Designing a nanobody against the response regulatory domain of DpiA

DpiA is a transcriptional regulatory protein of Escherichia coli O6:H1, and the target here is its response regulatory domain. The site is a β-strand with helical surface on either side, and the binder is a 125-residue nanobody. All structures and effects on binding described here are computed, not measured.

Target sequence: TLLIVEDETPLAEMHAEYIRHIPGFSQILLAGNLAQARMMIERFKPGLILLDNYLPDGRGINLLHELVQAHYPGDVVFTTAASDMETVSEAVRCGVFDYLIKPIAYERLGQTLTRFR

Starting nanobody sequence: QVQLQESGGGLVQAGGSLRLSCAASGHTVSDLSVGWFRQAPGKEREFVGAISKGRGTTSYADSVKDRFTISRDNAKNTVYLEMNNLKPEDTAVYYCAADAYYIVYATKEDMFDYWGQGTQVTVSS

Numbering is sequential along each chain and follows no antibody scheme. In the starting design, the nanobody's CDR3 loop pairs with the target strand through backbone hydrogen bonds to Ile28 and Leu30. Its side chains reach the target's Thr9, Glu13, Ala16, Glu17 and Arg20 on one side, and Met39, Met40, Arg43 and Phe44 on the other. Every edit is to the nanobody, and each mutant is made from and compared with the parent, the best design so far.

The first mutant has phenylalanine in place of Arg55, proline in place of Tyr105 and arginine in place of Lys108. The prediction flags a large loss of affinity, with no reliable binding pose. In the parent, Arg55 of CDR2 forms a salt bridge with the target's Glu13, Tyr105 shares a backbone hydrogen bond with Ile28, and Lys108 lies against Gln27. Phenylalanine has no charge and proline no backbone NH to donate, so either could contribute.

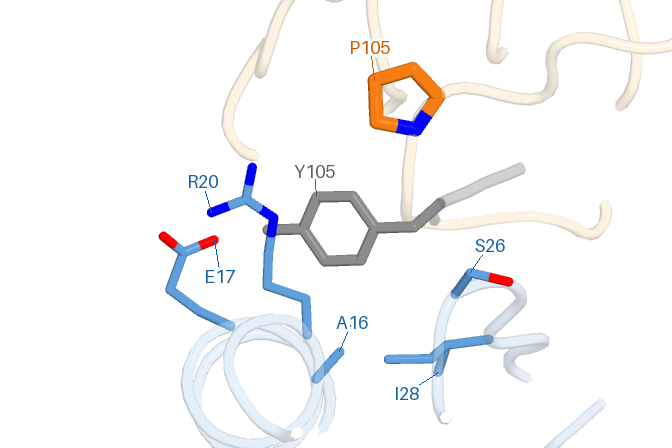
Proline in place of Tyr105 near Ala16, Glu17, Arg20 and Ile28, with the old side chain gray, the new one orange and target residues blue. Only one of the repeated predictions is pictured each time, with dashes for its possible hydrogen bonds; a bond that most other predictions lack is treated as absent in the text.

With phenylalanine in place of Tyr101, predicted affinity stays about level. Either ring rests against the target's Met39, Met40, Arg43 and Phe44, which suggests that the hydroxyl adds little on this largely nonpolar patch. The parent is kept.

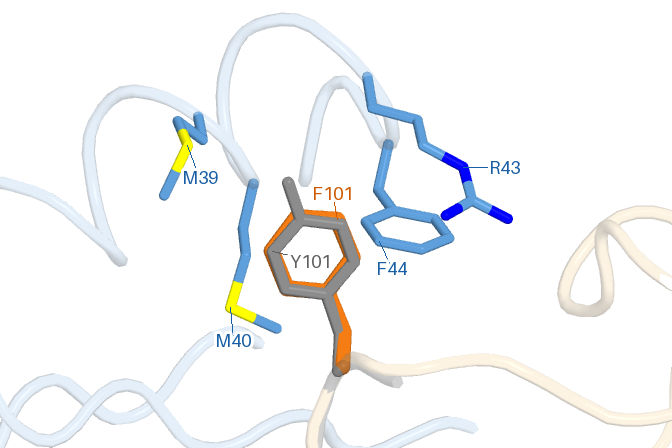
Phenylalanine in place of Tyr101, with the target's Met39, Met40, Arg43 and Phe44.

Given histidine in place of Tyr102, methionine in place of Val104 and tryptophan in place of Tyr105, the nanobody is predicted to bind less tightly. His102 keeps the hydrogen bond to the target's Glu13 but no longer reaches Thr9. Trp105 gives up contact with Ala16 and the hydrogen bond to Glu17. Met104 gains packing against Glu13, Ala16 and Leu30, apparently too little to compensate.

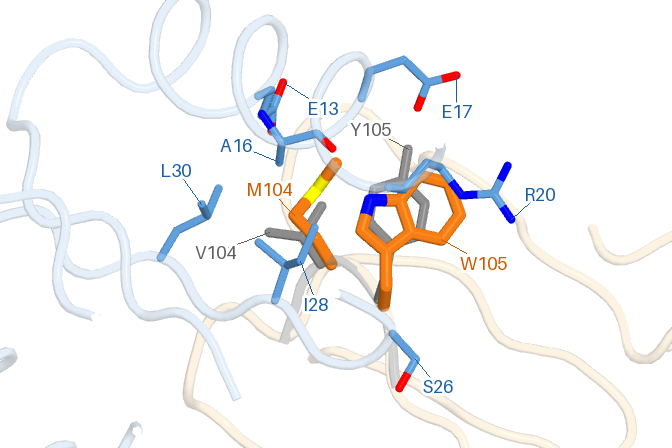
Tryptophan in place of Tyr105 and methionine in place of Val104, near the target's Glu13, Ala16, Glu17 and Leu30.

If phenylalanine is put in place of Tyr102, valine in place of Ile103 and tyrosine in place of Phe112, binding is expected to be severely compromised. No dependable complex emerges. Phe102 lacks the hydroxyl for bonding to the target's Glu13, and Val103 offers less surface to Leu29, while Phe112 only grazed Arg43. The edits look conservative, but their separate costs are unknown.

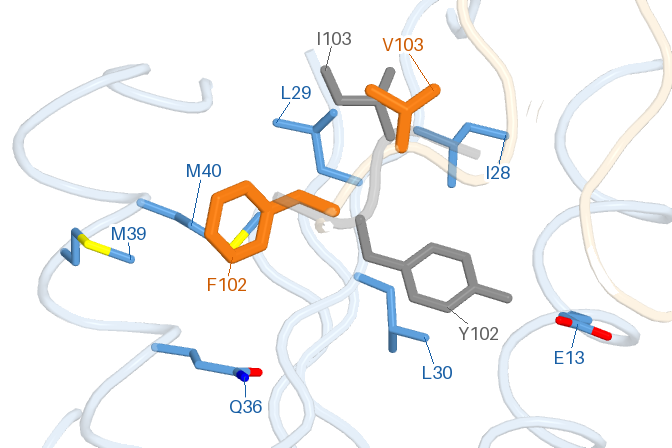
Phenylalanine in place of Tyr102 and valine in place of Ile103, near the target's Glu13, Leu29 and Leu30.

With asparagine in place of Asp113, computed binding is essentially unaltered. The salt bridge to the target's Arg43 gives way to a glancing contact. The nanobody's Asp99 also pairs with that arginine, which may make this charge dispensable. The parent retains Asp113.

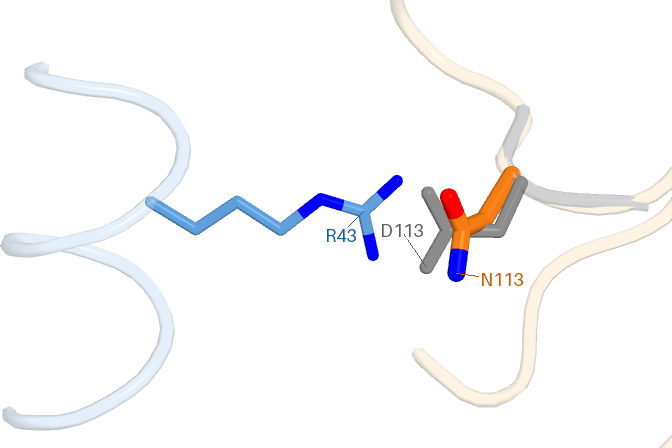
Asparagine in place of Asp113, beside the target's Arg43.

Arginine in place of Val104 appears, in the model, to impair binding greatly, and the pose becomes uncertain. Valine shares a backbone hydrogen bond with the target's Ile28, and its side chain lies near Ala16 and Leu30. A long, charged group is probably hard to accommodate among these nonpolar residues, even with glutamates nearby.

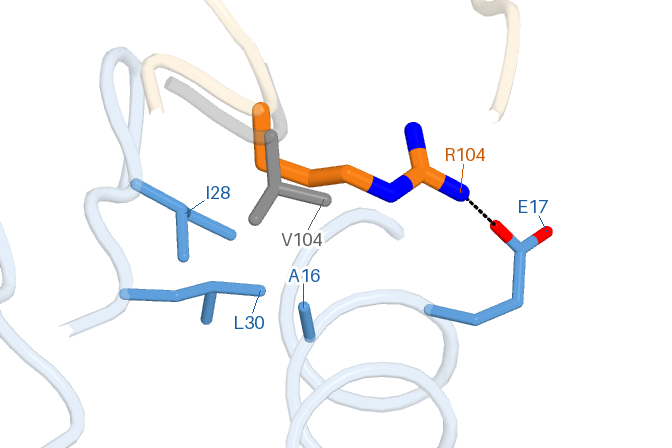
Arginine in place of Val104, near the target's Ala16, Glu17, Ile28 and Leu30.

The next mutant has leucine in place of Thr57, isoleucine in place of Tyr102 and tyrosine in place of Phe112. The prediction signals a steep loss of affinity and gives no trustworthy pose. Thr57 and Phe112 were peripheral, whereas Tyr102 lay against the target's Thr9, Glu13 and Leu30. Isoleucine has neither its reach nor its hydrogen bond to Glu13, making that edit a likely but unproven cause.

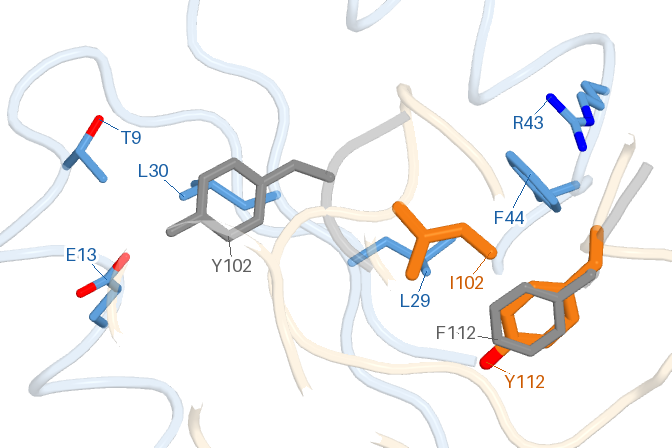
Isoleucine in place of Tyr102 and tyrosine in place of Phe112, with the target's Thr9, Glu13, Leu30 and Arg43.

For the mutant with leucine in place of Ile103, predicted affinity rises. Isoleucine packs on the target's Leu29, while leucine, which branches farther from the backbone, also reaches Phe44. This added hydrophobic contact seems to outweigh losses elsewhere: Tyr101 no longer packs on Met39, nor Tyr105 on Glu17, and Lys108 loses its backbone hydrogen bond to Gln27. This mutant becomes the parent.

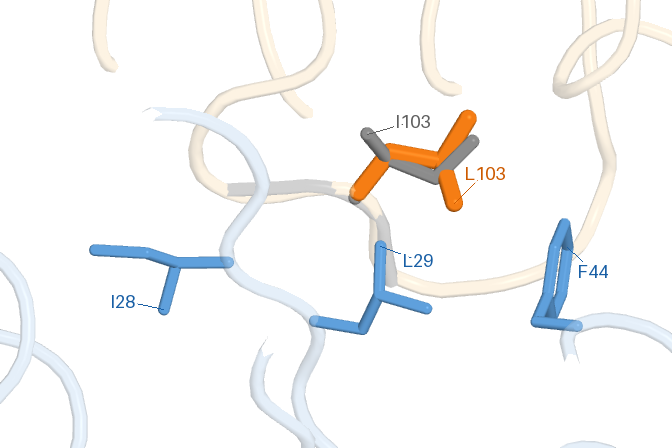
Leucine in place of Ile103, with the target's Ile28, Leu29 and Phe44.

With leucine in place of Val104, glutamate in place of Tyr105 and proline in place of Ala106, the nanobody is predicted to bind far less tightly. No pose is convincing. The parent's Val104 touches the target's Ala16, and Ala106 brushes Ser26 and Gln27. Glu105 would bring a negative charge to where tyrosine hydrogen-bonds with Glu17, and proline could distort the neighboring backbone, though neither effect is isolated.

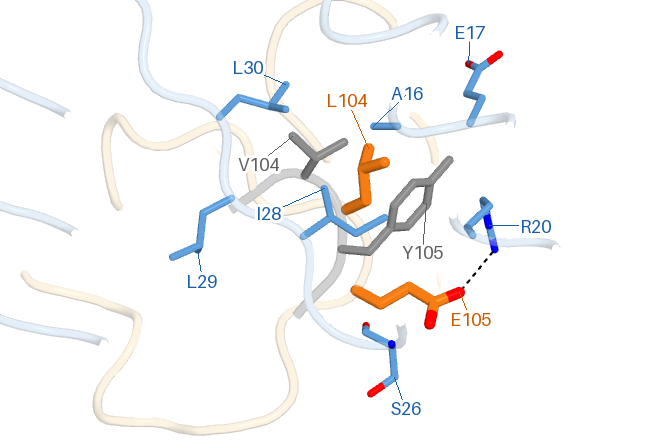
Glutamate in place of Tyr105 and leucine in place of Val104, near the target's Ala16, Glu17, Arg20 and Ile28.

Were asparagine put in place of Asp99, aspartate in place of Tyr101 and serine in place of Tyr105, predicted binding would suffer badly. The model cannot place the nanobody with confidence. These edits remove a charge partner for the target's Arg43 and swap rings on both sides of the strand for small polar groups, which presumably cannot cover Met40, Phe44 or Ile28.

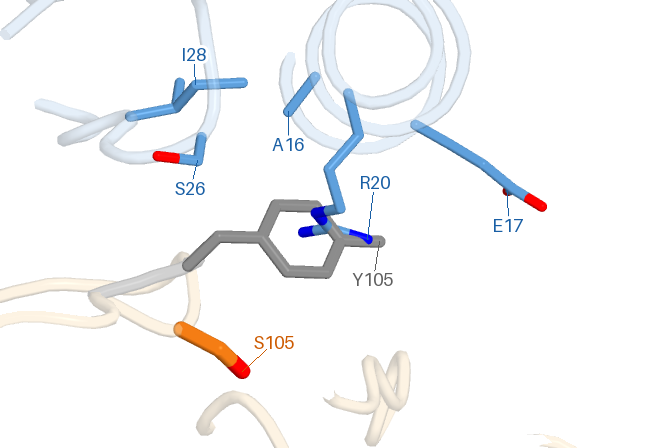
Serine in place of Tyr105, near the target's Ala16, Glu17, Arg20 and Ile28.

With leucine in place of Tyr105, computed binding is sharply reduced. Leucine keeps the backbone hydrogen bond and packing with the target's Ile28 and picks up Ser26, while Val104 gains Leu30. However, the contacts with Ala16 and Arg20 and the hydrogen bond to Glu17 disappear. This single edit suggests that hydrophobicity is not enough here: the position needs tyrosine's reach to the helix and probably its hydroxyl.

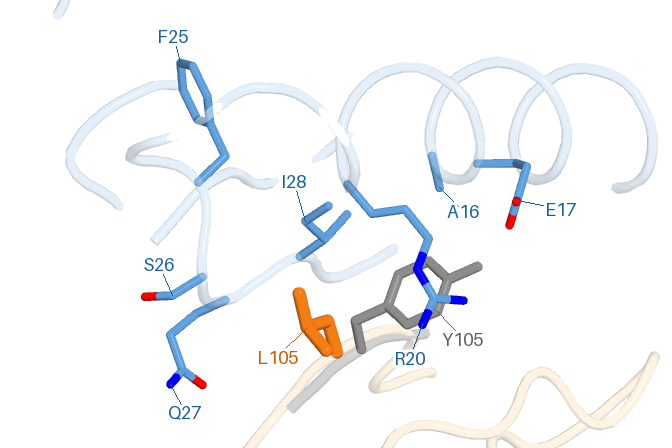
Leucine in place of Tyr105, with the target's Ala16, Glu17, Arg20, Ser26 and Ile28.

Aspartate in place of both Tyr101 and Tyr102, with proline in place of Phe112, appears to weaken modelled binding drastically. No credible pose remains. The lost rings covered the target's Met40, Phe44 and Leu30, which are poor partners for carboxylates, and Asp102 may also repel Glu13. Phe112 had little target contact, but proline there could alter the loop's shape.

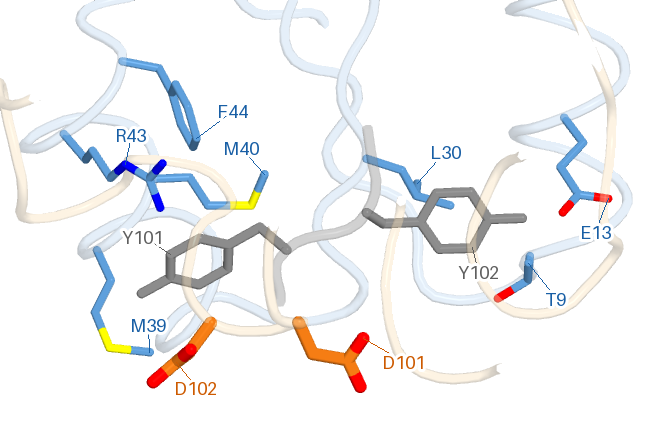
Aspartate in place of Tyr101 and Tyr102, overlaid on the parent's pose near the target's Glu13, Leu30, Met40 and Phe44.

For leucine in place of Val104, the prediction indicates little change in affinity. The side chain trades the target's Ala16 for Glu13 and Leu30, the backbone bond to Ile28 persists, and Tyr101 regains Met39. The position evidently has room for a larger nonpolar residue, but the parent is unchanged.

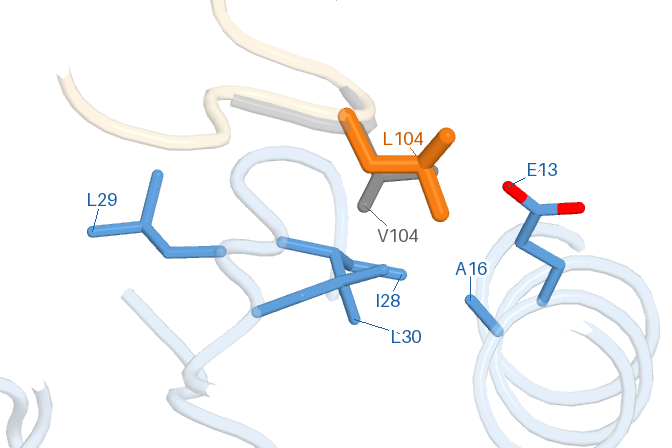
Leucine in place of Val104, with the target's Glu13, Ala16, Ile28 and Leu30.

For the mutant with isoleucine in place of Leu103, arginine in place of Tyr105 and tyrosine in place of Phe112, predicted affinity falls steeply. Its pose is unreliable. Isoleucine restores a residue that did not reach the target's Phe44, and Arg105 replaces the ring with a positive charge near Arg20. Both plausibly hurt, while the effect at the marginal position 112 is unclear.

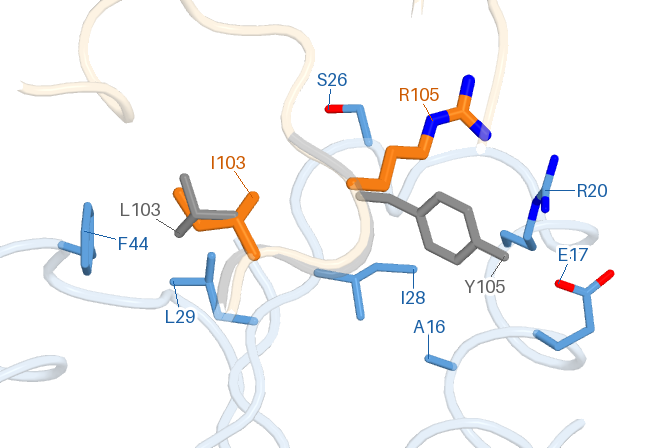
Arginine in place of Tyr105 and isoleucine in place of Leu103, near the target's Glu17, Arg20, Leu29 and Phe44.

Given alanine in place of Arg55, asparagine in place of Ser59 and arginine in place of Thr107, the nanobody is expected to bind less tightly. Ala55 loses the salt bridge to the target's Glu13, and Asn59 loses a faint contact with Arg20. Arg107 keeps the backbone hydrogen bond to Gln27 but not the one made by threonine's side chain. Val104 also slips from Ala16, and Met111 from Gln27, so the cost may be shared.

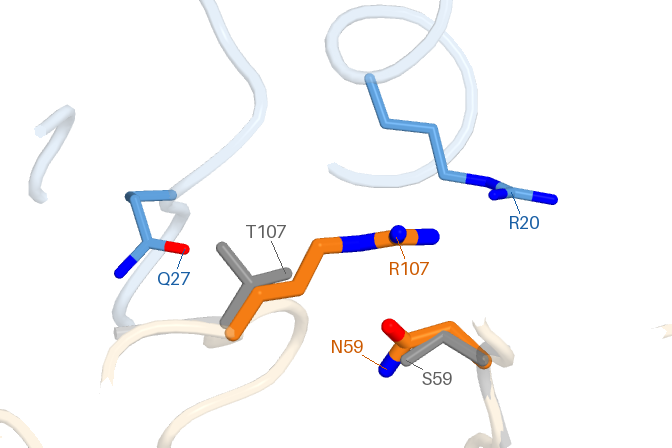
Arginine in place of Thr107 and asparagine in place of Ser59, with the target's Arg20 and Gln27.

If phenylalanine is put in place of Tyr101, leucine in place of Val104 and tyrosine in place of Phe112, binding is predicted to improve. Phe101 adds the target's Met39 to its contacts, and Leu104 exchanges Ala16 for Glu13 and Leu30. Tyr112 still only skims Arg43, and Arg55 stops packing on Glu13 but keeps its salt bridge. The first two edits were each about neutral alone and the third has no solo test, so the contacts do not settle the source of the gain. All three pass into the new parent.

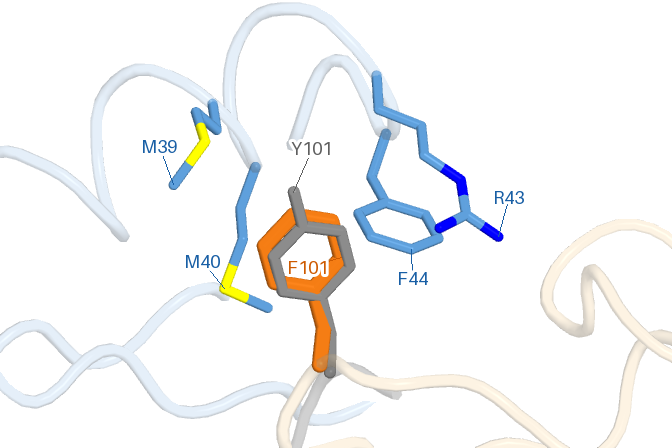
Phenylalanine in place of Tyr101, against the target's Met39, Met40, Arg43 and Phe44.

With glycine in place of Tyr102, isoleucine in place of Leu104 and leucine in place of Tyr105, computed binding is greatly reduced. Gly102 retains only its backbone bond to the target's Leu30, and Leu105 again abandons Ala16, Glu17 and Arg20. Ile104 packs on Ala16, Ile28 and Leu30, and Arg55 settles against Thr9 and Glu13, but Leu103 loses Leu29. The backbone pairing survives, so it seems insufficient without the side chains around it.

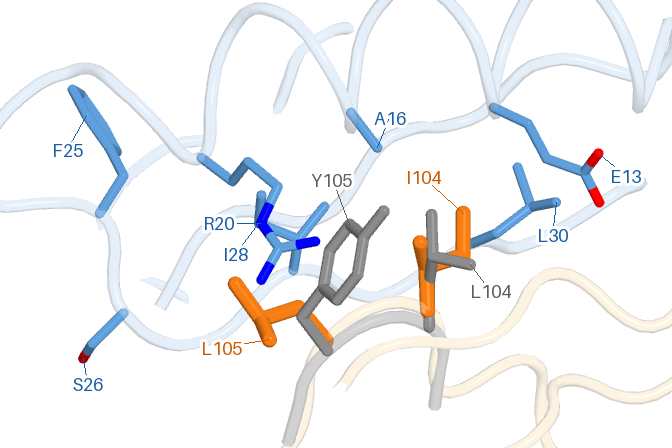
Leucine in place of Tyr105 and isoleucine in place of Leu104, near the target's Ala16, Arg20, Ile28 and Leu30.

Glutamate in place of Met111 appears to impair binding in the model. It keeps the backbone hydrogen bond to the target's Arg43 and the contact with Phe44, but loses Gln27 and Leu29. No salt bridge to Arg43 forms in return, so flexible, nonpolar methionine probably suits this spot better.

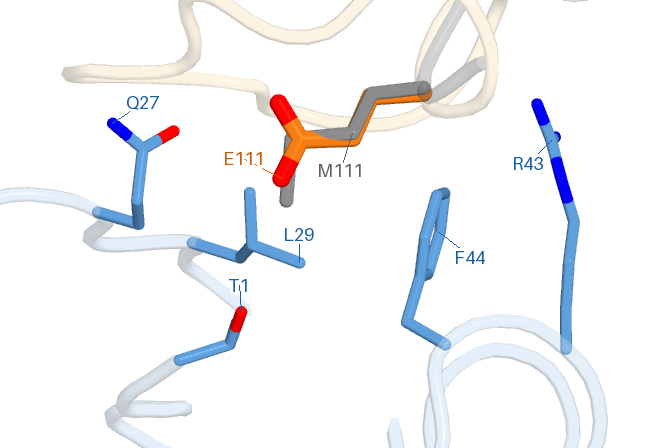
Glutamate in place of Met111, with the target's Gln27, Leu29, Arg43 and Phe44.

The best design overall carries Phe101, Leu103, Leu104 and Tyr112. It has a confidently modelled interface and is predicted to bind far better than the starting nanobody.

Final nanobody sequence: QVQLQESGGGLVQAGGSLRLSCAASGHTVSDLSVGWFRQAPGKEREFVGAISKGRGTTSYADSVKDRFTISRDNAKNTVYLEMNNLKPEDTAVYYCAADAFYLLYATKEDMYDYWGQGTQVTVSS

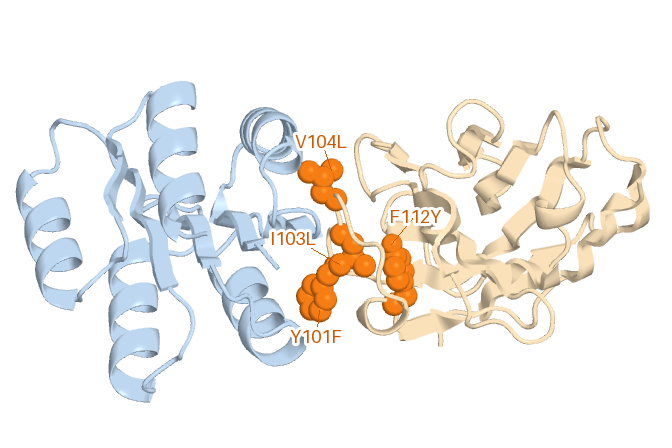
The final complex, with the target pale blue, the nanobody pale orange and the side chains that differ from the start as orange spheres.

For this target, the predictions favor a CDR3 that pairs with the strand at Ile28 and Leu30 and covers the surface on both sides. Toward Glu13 and Glu17, they favor tyrosine at nanobody positions 102 and 105, combining packing with hydrogen bonds. The evidence is firmer at 105, since 102 was changed only in combination. Between them, position 104 accepts valine or leucine. Toward the target's Leu29, Met40 and Phe44, they favor an aromatic ring at 101, leucine over isoleucine at 103, and methionine at 111.

At the rim, the favored design keeps the nanobody's Arg55 on Glu13, Thr107 on Gln27 and Asp99 on Arg43, although none was tested alone, and the charge at 113 seems optional. The predictions argue against arginine at 104, glutamate at 111, replacing either of the tyrosines at 102 and 105, and, less certainly, putting acidic residues or proline in the strand-pairing segment.